# Side-chain swaps in a minibinder for a ketopantoate reductase domain protein

The target was a ketopantoate reductase N-terminal domain-containing protein from Pseudomonadota.

Target sequence: MSKKIAVLGAGAIGSMISADLTEAGLDVTVIDQWPAQVEAMKANGLHIQFRDAELRIKARALHLCELASSNLMFDIVFLAVKGNDHRWLTEFIKPYLKSDGVLVGTQNGMNDDSIASIIGRERTIGCSMELSGEIFTPGLVQRNTSRSHT

Starting binder: DWEDALLEAAFALVDEFKADDDDDDDIFIEVSLEADDDDDDDDEFNLHLTIRSSDDDDDDDELSIVAYFAVSEKGIERVLEVLELLLIMWRQR

Folding the sequences together gives this model.
Amino acid sequence: MSKKIAVLGAGAIGSMISADLTEAGLDVTVIDQWPAQVEAMKANGLHIQFRDAELRIKARALHLCELASSNLMFDIVFLAVKGNDHRWLTEFIKPYLKSDGVLVGTQNGMNDDSIASIIGRERTIGCSMELSGEIFTPGLVQRNTSRSHT
Amino acid sequence: DWEDALLEAAFALVDEFKADDDDDDDIFIEVSLEADDDDDDDDEFNLHLTIRSSDDDDDDDELSIVAYFAVSEKGIERVLEVLELLLIMWRQR
């Protein structure tokens, strides 16, 4: 059975995760509170600009408020939000996490205890990702790395 | 025992992704399992995944994924699924 993957947060990190997994053919849904980013992704997909290449990926993008009517439940959620948003967005996504689903933090391990207090430690995975990218324009992620190591 | 099975499965995934390398890239993917407690109330281990691009010059040291997986016997399959996703993300780069 194919896994339902959510990426909660469409900043630079979340957009890069979403693009990579969608390109690999996985079933990815991106959910974010930034309206301009979500609308850009709905209209034009997600555009990743590398130093030597471009990639355009069409993933399912939803506003936070759209999730309740989607009937989606997730096996794996990447929590790709900044700073003080970790706790309330974990609370937000909790009803949409399957009973055996897991939530993956993506910034550092310091937020793992906060997340685990909400959904349980056995459903929490700590992760620290050092990915390079910036968003200056909704829907466009600029990465300073090459698409391939040549 | 589930710890050994987890570590063997993690190594197999990593080896599969390393075998896709065509050239002499200095990319190191390490997986280790660290016991946090013996068998008191904290039945947790940490599976560590480290992906580094290693070059004696300093141009290619910008890529790093370090993942810590708090694992227990119940969570083995989910952890392996997340590990595979992280390896896919690295391969797509």
């Amino acid at each position: 059975m194919s896994k339902k993957i959510a990426v909660l947060g469409a900043g630079a990190i979340g957009s890069m995760i979403s693009a990579d997994l969608t390109e690999a053919g996985l079933d990815v849904t991106v959910i974010d509170q930034w309206p301009a980013q979500v609308e850009a992704m709905k209209a034009n997909g997600l555009h990743i600009q590398f130093r030597d290449a471009e990639l355009r990926i069409k993933a399912r993008a939803l506003h936070l408020c759209e999730l309740a009517s989607s009937n989606l439940m997730f096996d794996i959620v990447f929590l790709a939000v900044k700073g003080n948003d970790h706790r309330w967005l974990t609370e937000f996504i909790k009803p949409y996490l399957k009973s055996d689903g897991v939530l993956v933090g993506t910034q550092n391990g310091m937020n793992d205890d906060s997340i685990a207090s909400i959904i349980g430690r056995e459903r929490t995975i700590g992760c620290s990702m050092e990915l390079s990218g910036e968003i200056f324009t909704p829907g466009l992620v600029q990465r300073n790395t090459s698409r391939s190591h040549t | 025992d589930w710890e050994d099975a987890l570590l063997e499965a993690a190594f197999a995934l990593v080896d599969e992704f390393k075998a896709d390398d065509d050239d002499d890239d200095d990319i190191f993917i390490e997986v280790s399992l660290e016991a946090d407690d013996d068998d008191d109330d904290d039945d947790e281990f940490n599976l560590h995944l480290t992906i580094r691009s290693s070059d004696d010059d300093d141009d290619d040291d910008e890529l790093s994924i370090v993942a810590y997986f708090a694992v227990s016997e119940k969570g083995i399959e989910r952890v392996l699924e997340v590990l595979e996703l992280l390896l896919i993300m690295w391969r797509q780069r």

All structures, and all verdicts on whether a swap strengthened, weakened or preserved binding, were computed rather than measured.

## The third strand and second helix

Following S64K, predicted affinity stayed level with the starting design, the initial reference. Binder Ser64, on the third strand, hydrogen-bonded backbone to backbone with target Glu130. Lysine kept this bond, which needs no particular side chain, and also lay against Glu130. Ser64 stayed.

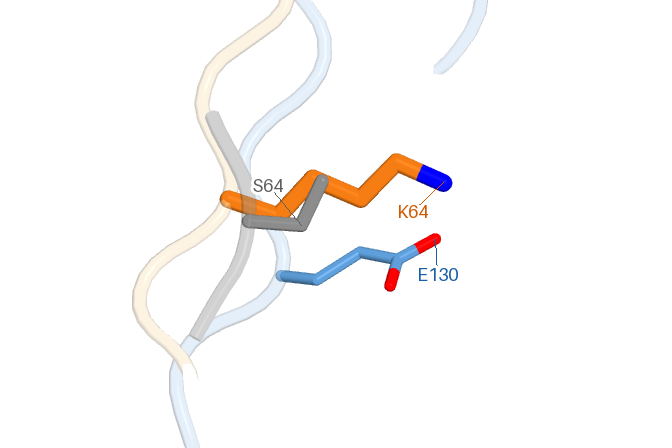
S64K beside target Glu130, with the old side chain gray, the new one orange and target residues blue. These views use one predicted model apiece and draw its polar contacts as dashes; the text follows the consensus of the predictions, so the two can differ.

With I65L/W90F, computed binding came out about equal to the reference. On the third strand, binder Ile65 had grazed target Ser128, whereas leucine rested on target Cys127 and Met129, to no evident benefit. Binder position 90, on the second helix, made no lasting contact with either ring. Neither swap was kept.

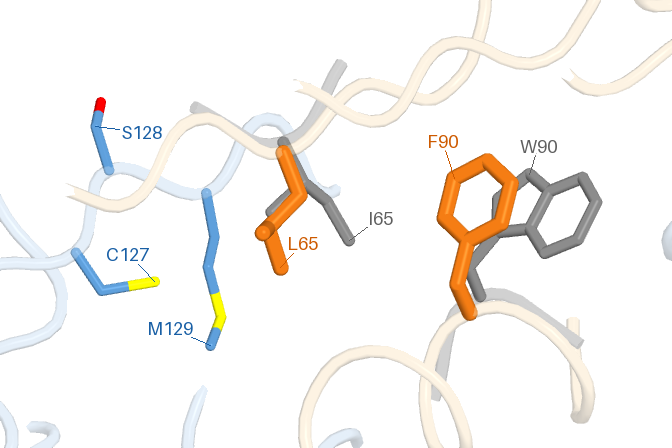
I65L/W90F with target Cys127, Ser128 and Met129.

The variant containing S64F/Y68I/V82Q was predicted to bind far more loosely and was dropped. No reliable complex emerged. The binder's Ser64 and Tyr68 had paired through their backbones with target Glu130 and Gly126, while its helical Val82 had nestled against target Ile76, Val104 and Ile125. A polar glutamine in that greasy patch was a plausible culprit, though it was never tested alone.

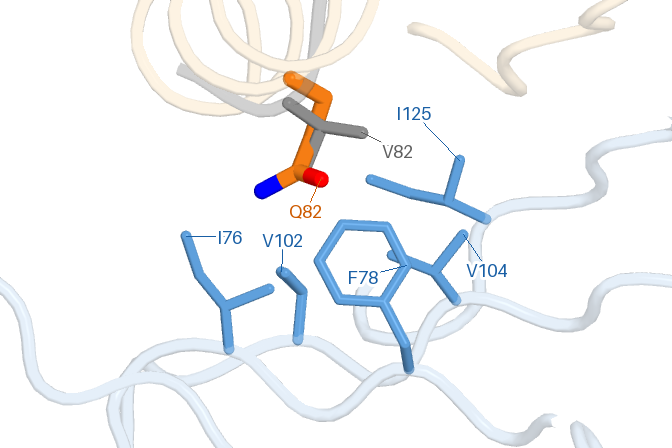
V82Q with target Ile76, Phe78, Val102, Val104 and Ile125.

Modelled affinity held steady after Q92A. Binder Gln92, ending the second helix, had touched target Asp20 and Ala24 and formed a backbone hydrogen bond to target Arg147. Alanine retained only the Asp20 contact, while binder Asp60 picked up target Thr145. The glutamine seemed dispensable but remained in the reference.

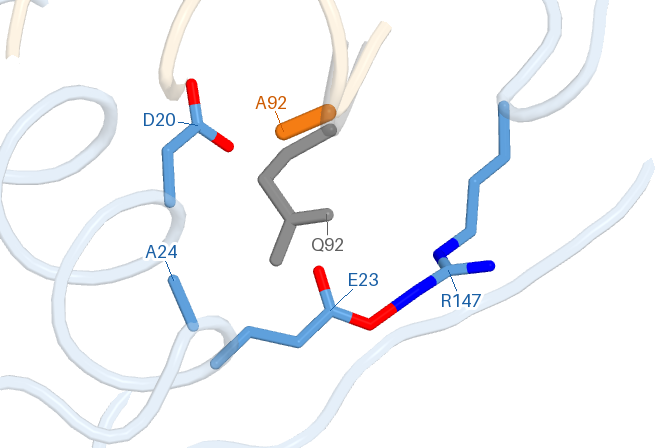
Q92A with target Asp20, Glu23, Ala24 and Arg147.

With D21I/I65M/F69M, predicted binding came out stronger, and this variant became the reference. Binder loop position 21 stayed clear of the target. On the third strand, Met65 brushed target Ser128 and Met129, and Met69 leaned on target Ile125 as phenylalanine had. Such similar contacts did not explain the gain, and no single swap could be credited.

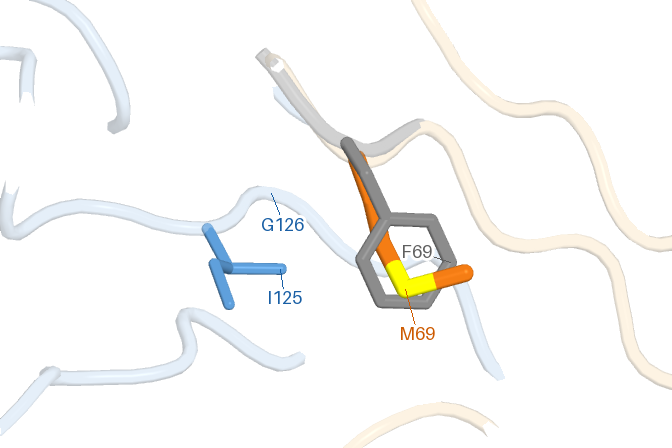
F69M with target Ile125 and Gly126.

The sequence containing E44Y/V66A was expected to bind as tightly as the reference and was set aside. On the binder's second strand, Tyr44 reached target Arg121, with which glutamate had made no steady contact. Ala66, on the third, preserved valine's backbone pairing with target Ser128. Elsewhere, binder Asp36 gained a salt bridge to target Arg121, and binder Ser64 lost a hydrogen bond to target Glu130.

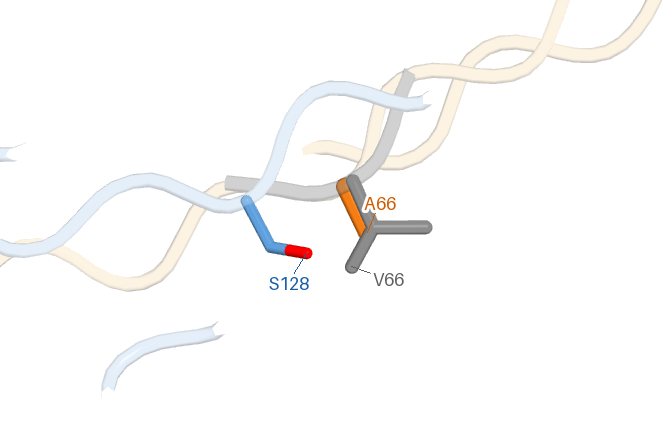
V66A with target Ser128.

## The helix face and its neighbors

Predicted affinity was maintained following M89I. Binder Met89, on the second helix, had spanned target Ile17, Asp20, Leu21 and Met129. The shorter, branched isoleucine touched target Ile17, Leu21 and Phe78, while binder Met65 settled onto target Met129. Either hydrophobic shape appeared to suit this site, and methionine stayed.

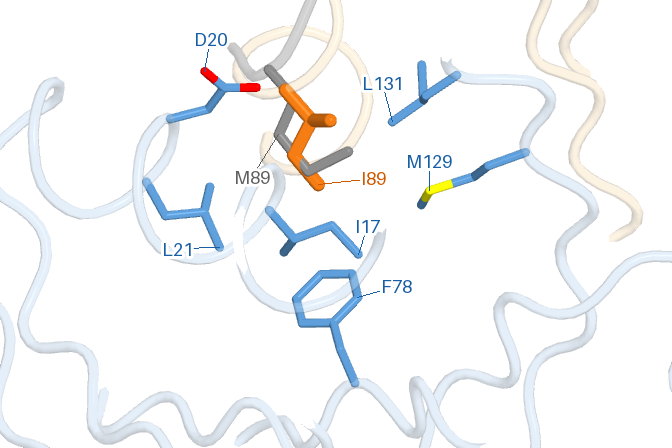
M89I with target Ile17, Asp20, Leu21, Phe78, Met129 and Leu131.

With S64N/L85W, modelled binding came out weaker, so the reference stood. Binder Asn64 preserved serine's hydrogen bonds to target Glu130. On the helix, binder Leu85 had fitted among target Ile5, Leu21, Ile76 and Phe78; tryptophan gave up Leu21 and Phe78 and reached target Lys3. Binder Arg78 also lost its salt bridge to target Asp75. The indole was probably too bulky for the pocket, although the swaps were not separated.

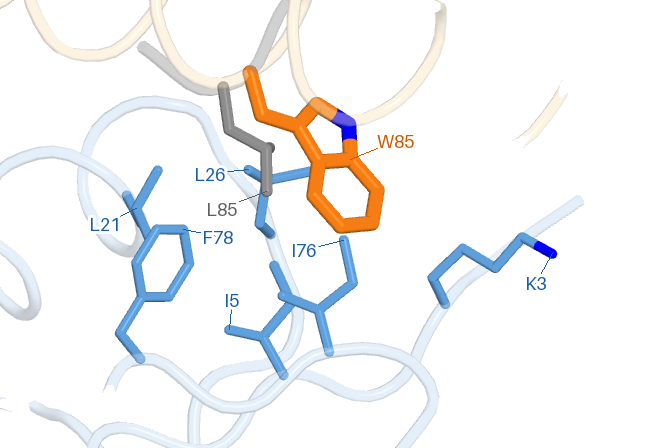
L85W with target Lys3, Ile5, Leu21, Leu26, Ile76 and Phe78.

The variant containing A70E/L85W/I88E was predicted to bind far more loosely and was discarded. It gave no trustworthy pose. Binder Ala70, on the third strand, had skimmed target Thr124, and helical binder Ile88 had skimmed target Leu21, Ala24 and Leu26. A charge beside those nonpolar residues may have compounded the bulk of binder Trp85.

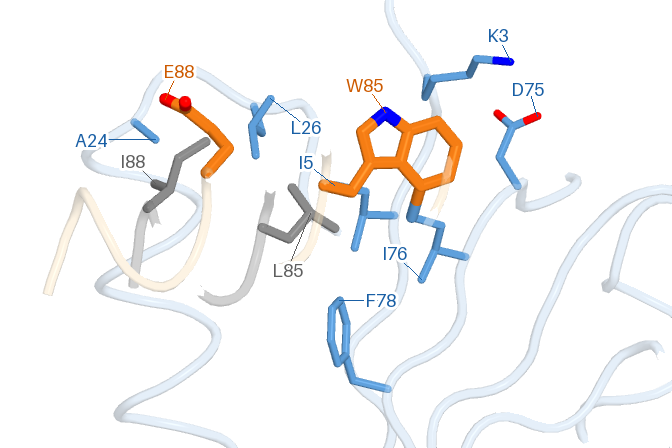
L85W/I88E with target Lys3, Ile5, Ala24, Leu26, Asp75, Ile76 and Phe78.

## The binder's tip and the loop before the third strand

Computed affinity remained about the same after D59W/S64A/Q92H, and none was carried forward. Binder loop position 59 had no steady partner before or after. Binder Ala64 lost serine's side-chain hydrogen bond to target Glu130 but kept the backbone one. Binder His92 left target Asp20 and Ala24 and only grazed target Arg147. Both side chains again seemed replaceable.

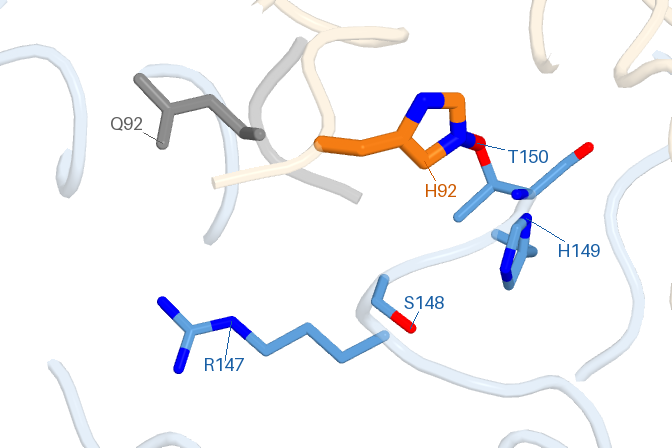
Q92H with target Arg147, Ser148, His149 and Thr150, the old binder laid onto the new pose.

With R93H, predicted binding came out stronger, making this variant the reference. The binder's terminal Arg93 had placed its positive charge near target Arg143. Histidine, smaller and mostly neutral, hydrogen-bonded to target Asp20 and Arg143 and also lay against target Met16 and Leu131. Binder Asp59 gained a salt bridge to target Arg51. Trading repulsion for a snug polar fit likely accounted for the improvement.

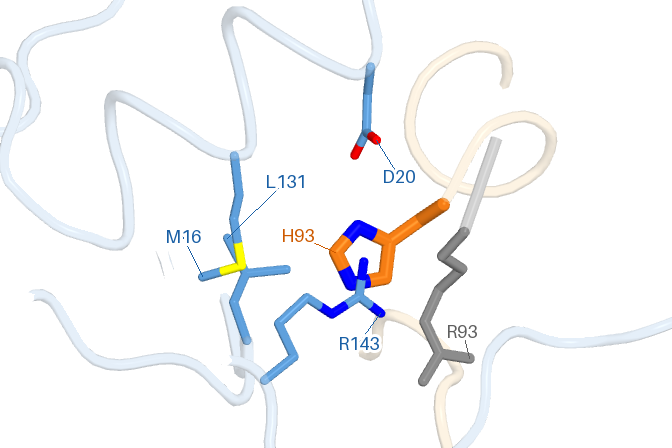
R93H with target Met16, Asp20, Leu131 and Arg143.

The sequence containing D61P/Q92A was expected to bind more loosely and was not kept. Binder Asp61, in the loop, had formed a salt bridge and a backbone hydrogen bond with target Arg143, and a hydrogen bond with target Thr145. Proline, lacking both charge and an amide hydrogen, lost them all. Binder Ala92 still touched target Asp20, but binder His93 no longer packed against target Met16 or Arg143. Since Q92A alone had been neutral earlier, proline was the likelier cause.

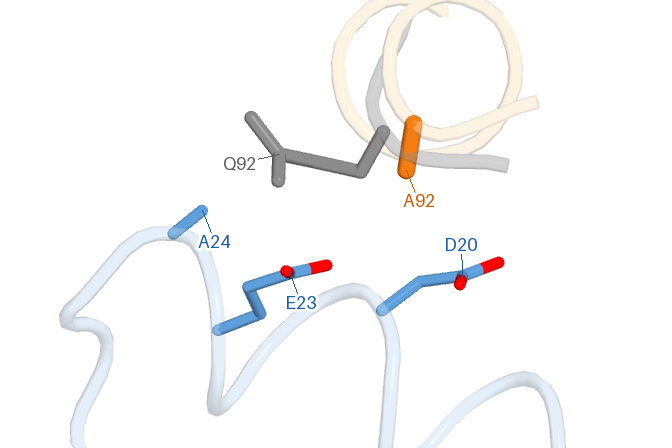
Q92A with target Asp20, Glu23 and Ala24.

## The helix rim, strand end and outlying loops

Modelled affinity decreased following E81D/V82I, leaving the reference unchanged. On the helix, binder Asp81 kept the salt bridge to target Lys3 but lost the longer glutamate's packing against it. Binder Ile82 added target Val102 to valine's partners, and binder Arg78 lost its salt bridge to target Asp75. Either conservative swap might have disturbed a close fit.

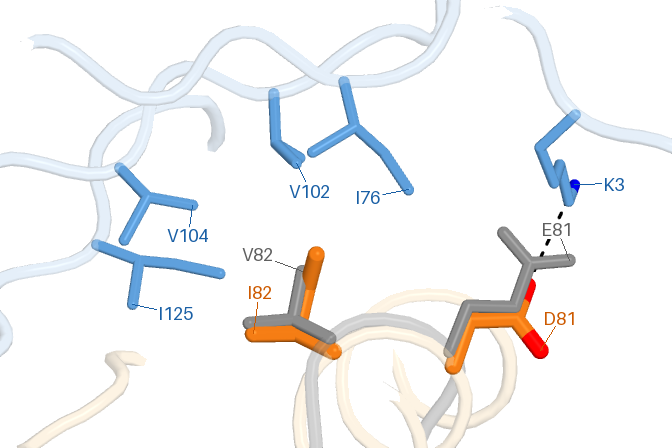
E81D/V82I with target Lys3, Ile76, Val102, Val104 and Ile125.

With E44Y/A70P, predicted binding came out far stronger, and this variant became the reference. Binder position 44 only brushed target Arg121 before and after. Binder Ala70 had done likewise, but proline pressed against target Arg121 and Glu122.

The pose shifted, and the strand pairing slid by two residues: binder Glu62 replaced Ser64 as the backbone partner of target Glu130, and binder Asp61 now engaged target Leu131 and Ser132. Proline restricts the backbone and may have favored this register. E44Y had appeared in a neutral variant earlier, which also pointed to proline without isolating it.

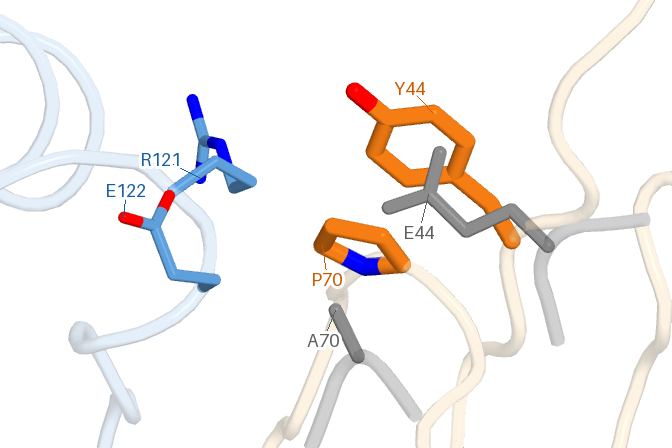
E44Y/A70P with target Arg121 and Glu122, the old binder laid onto the new pose.

The variant containing K74T was predicted to bind with unchanged tightness, so lysine stayed. Binder Lys74, early in the second helix, had formed a salt bridge with target Asp100. Threonine merely touched that aspartate, and binder Arg78 packed against it too, perhaps compensating.

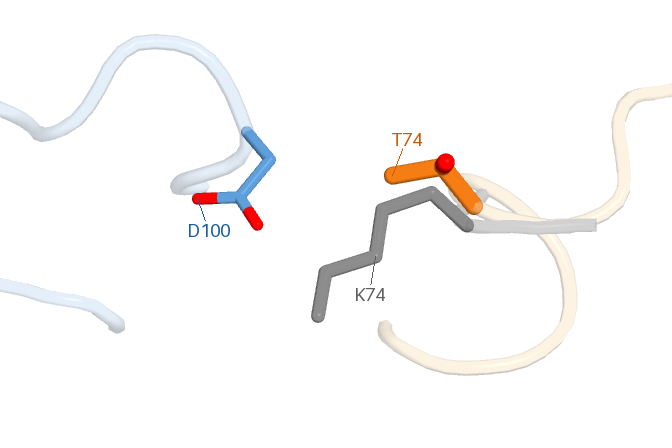
K74T with target Asp100.

Computed affinity was preserved following D1S/M89I, and neither swap was adopted. The binder's first residue stayed off the interface. Binder Ile89 kept target Ile17, Leu21 and Phe78 but gave up Asp20 and Met129, while binder His93 regained target Leu131 and Arg143. Isoleucine again seemed an adequate substitute.

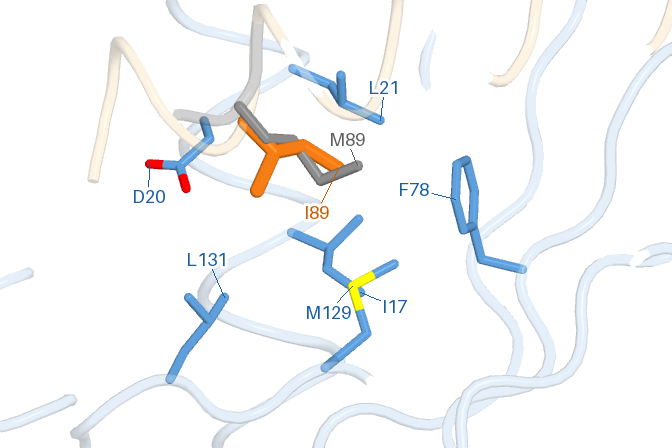
M89I with target Ile17, Asp20, Leu21, Phe78, Met129 and Leu131.

With D42G, predicted binding came out about equal, and the reference stood. This binder loop position had no lasting target contact as aspartate or glycine, consistent with that indifference.

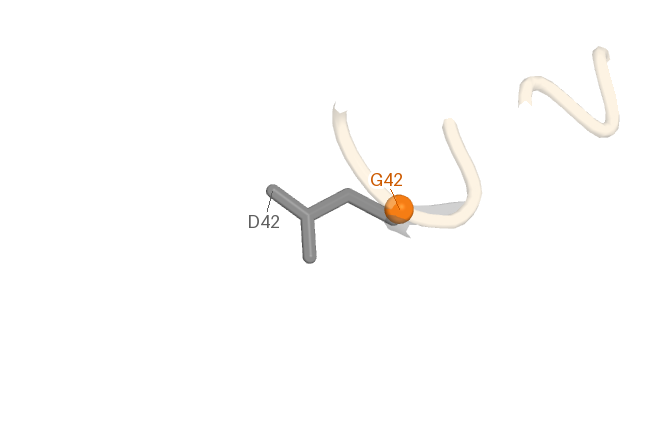
D42G, with no target residue close enough to be drawn.

## What the target wants from a binder

The best design carried D21I/E44Y/I65M/F69M/A70P/R93H. Its interface was modelled confidently, and it was predicted to bind far more strongly than the start.

Final binder: DWEDALLEAAFALVDEFKADIDDDDDIFIEVSLEADDDDDDDDYFNLHLTIRSSDDDDDDDELSMVAYMPVSEKGIERVLEVLELLLIMWRQH

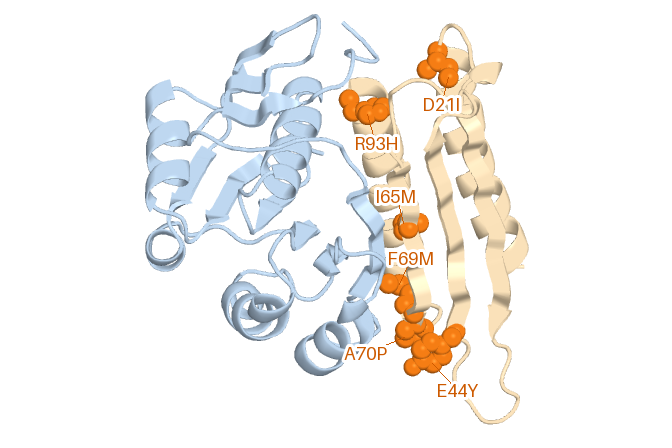
The final complex, with the target pale blue, the binder pale orange and side chains that differ from the start as orange spheres.

The predictions favored a binder strand running along the target's own. In the best design, the backbones of binder Glu62, Ser64 and Val66 paired with target Glu130, Ser128 and Gly126. Between them, nonpolar binder Leu63, Met65 and Ala67 covered target Leu131, Met129, Cys127 and Ile125, and binder Pro70 met target Arg121 and Glu122.

Alongside, the models favored moderately sized hydrophobic side chains on the helix: binder Val82, Leu85, Leu86 and either methionine or isoleucine at 89, over target Ile5, Ile17, Leu21, Ile76, Phe78, Val104 and Cys127. At the rim, binder Arg78 faced target Asp75 and Asp100, and binder Glu81 faced target Lys3. Aspartate suited binder position 61. Histidine was preferred to arginine at 93, although it had no steady contact in the final pose.

The predictions disfavored a positive charge beside target Arg143. On the less certain evidence of combined swaps, they also argued against binder variants with proline at 61, tryptophan at 85, glutamine at 82, glutamate at 88 or the E81D/V82I pair.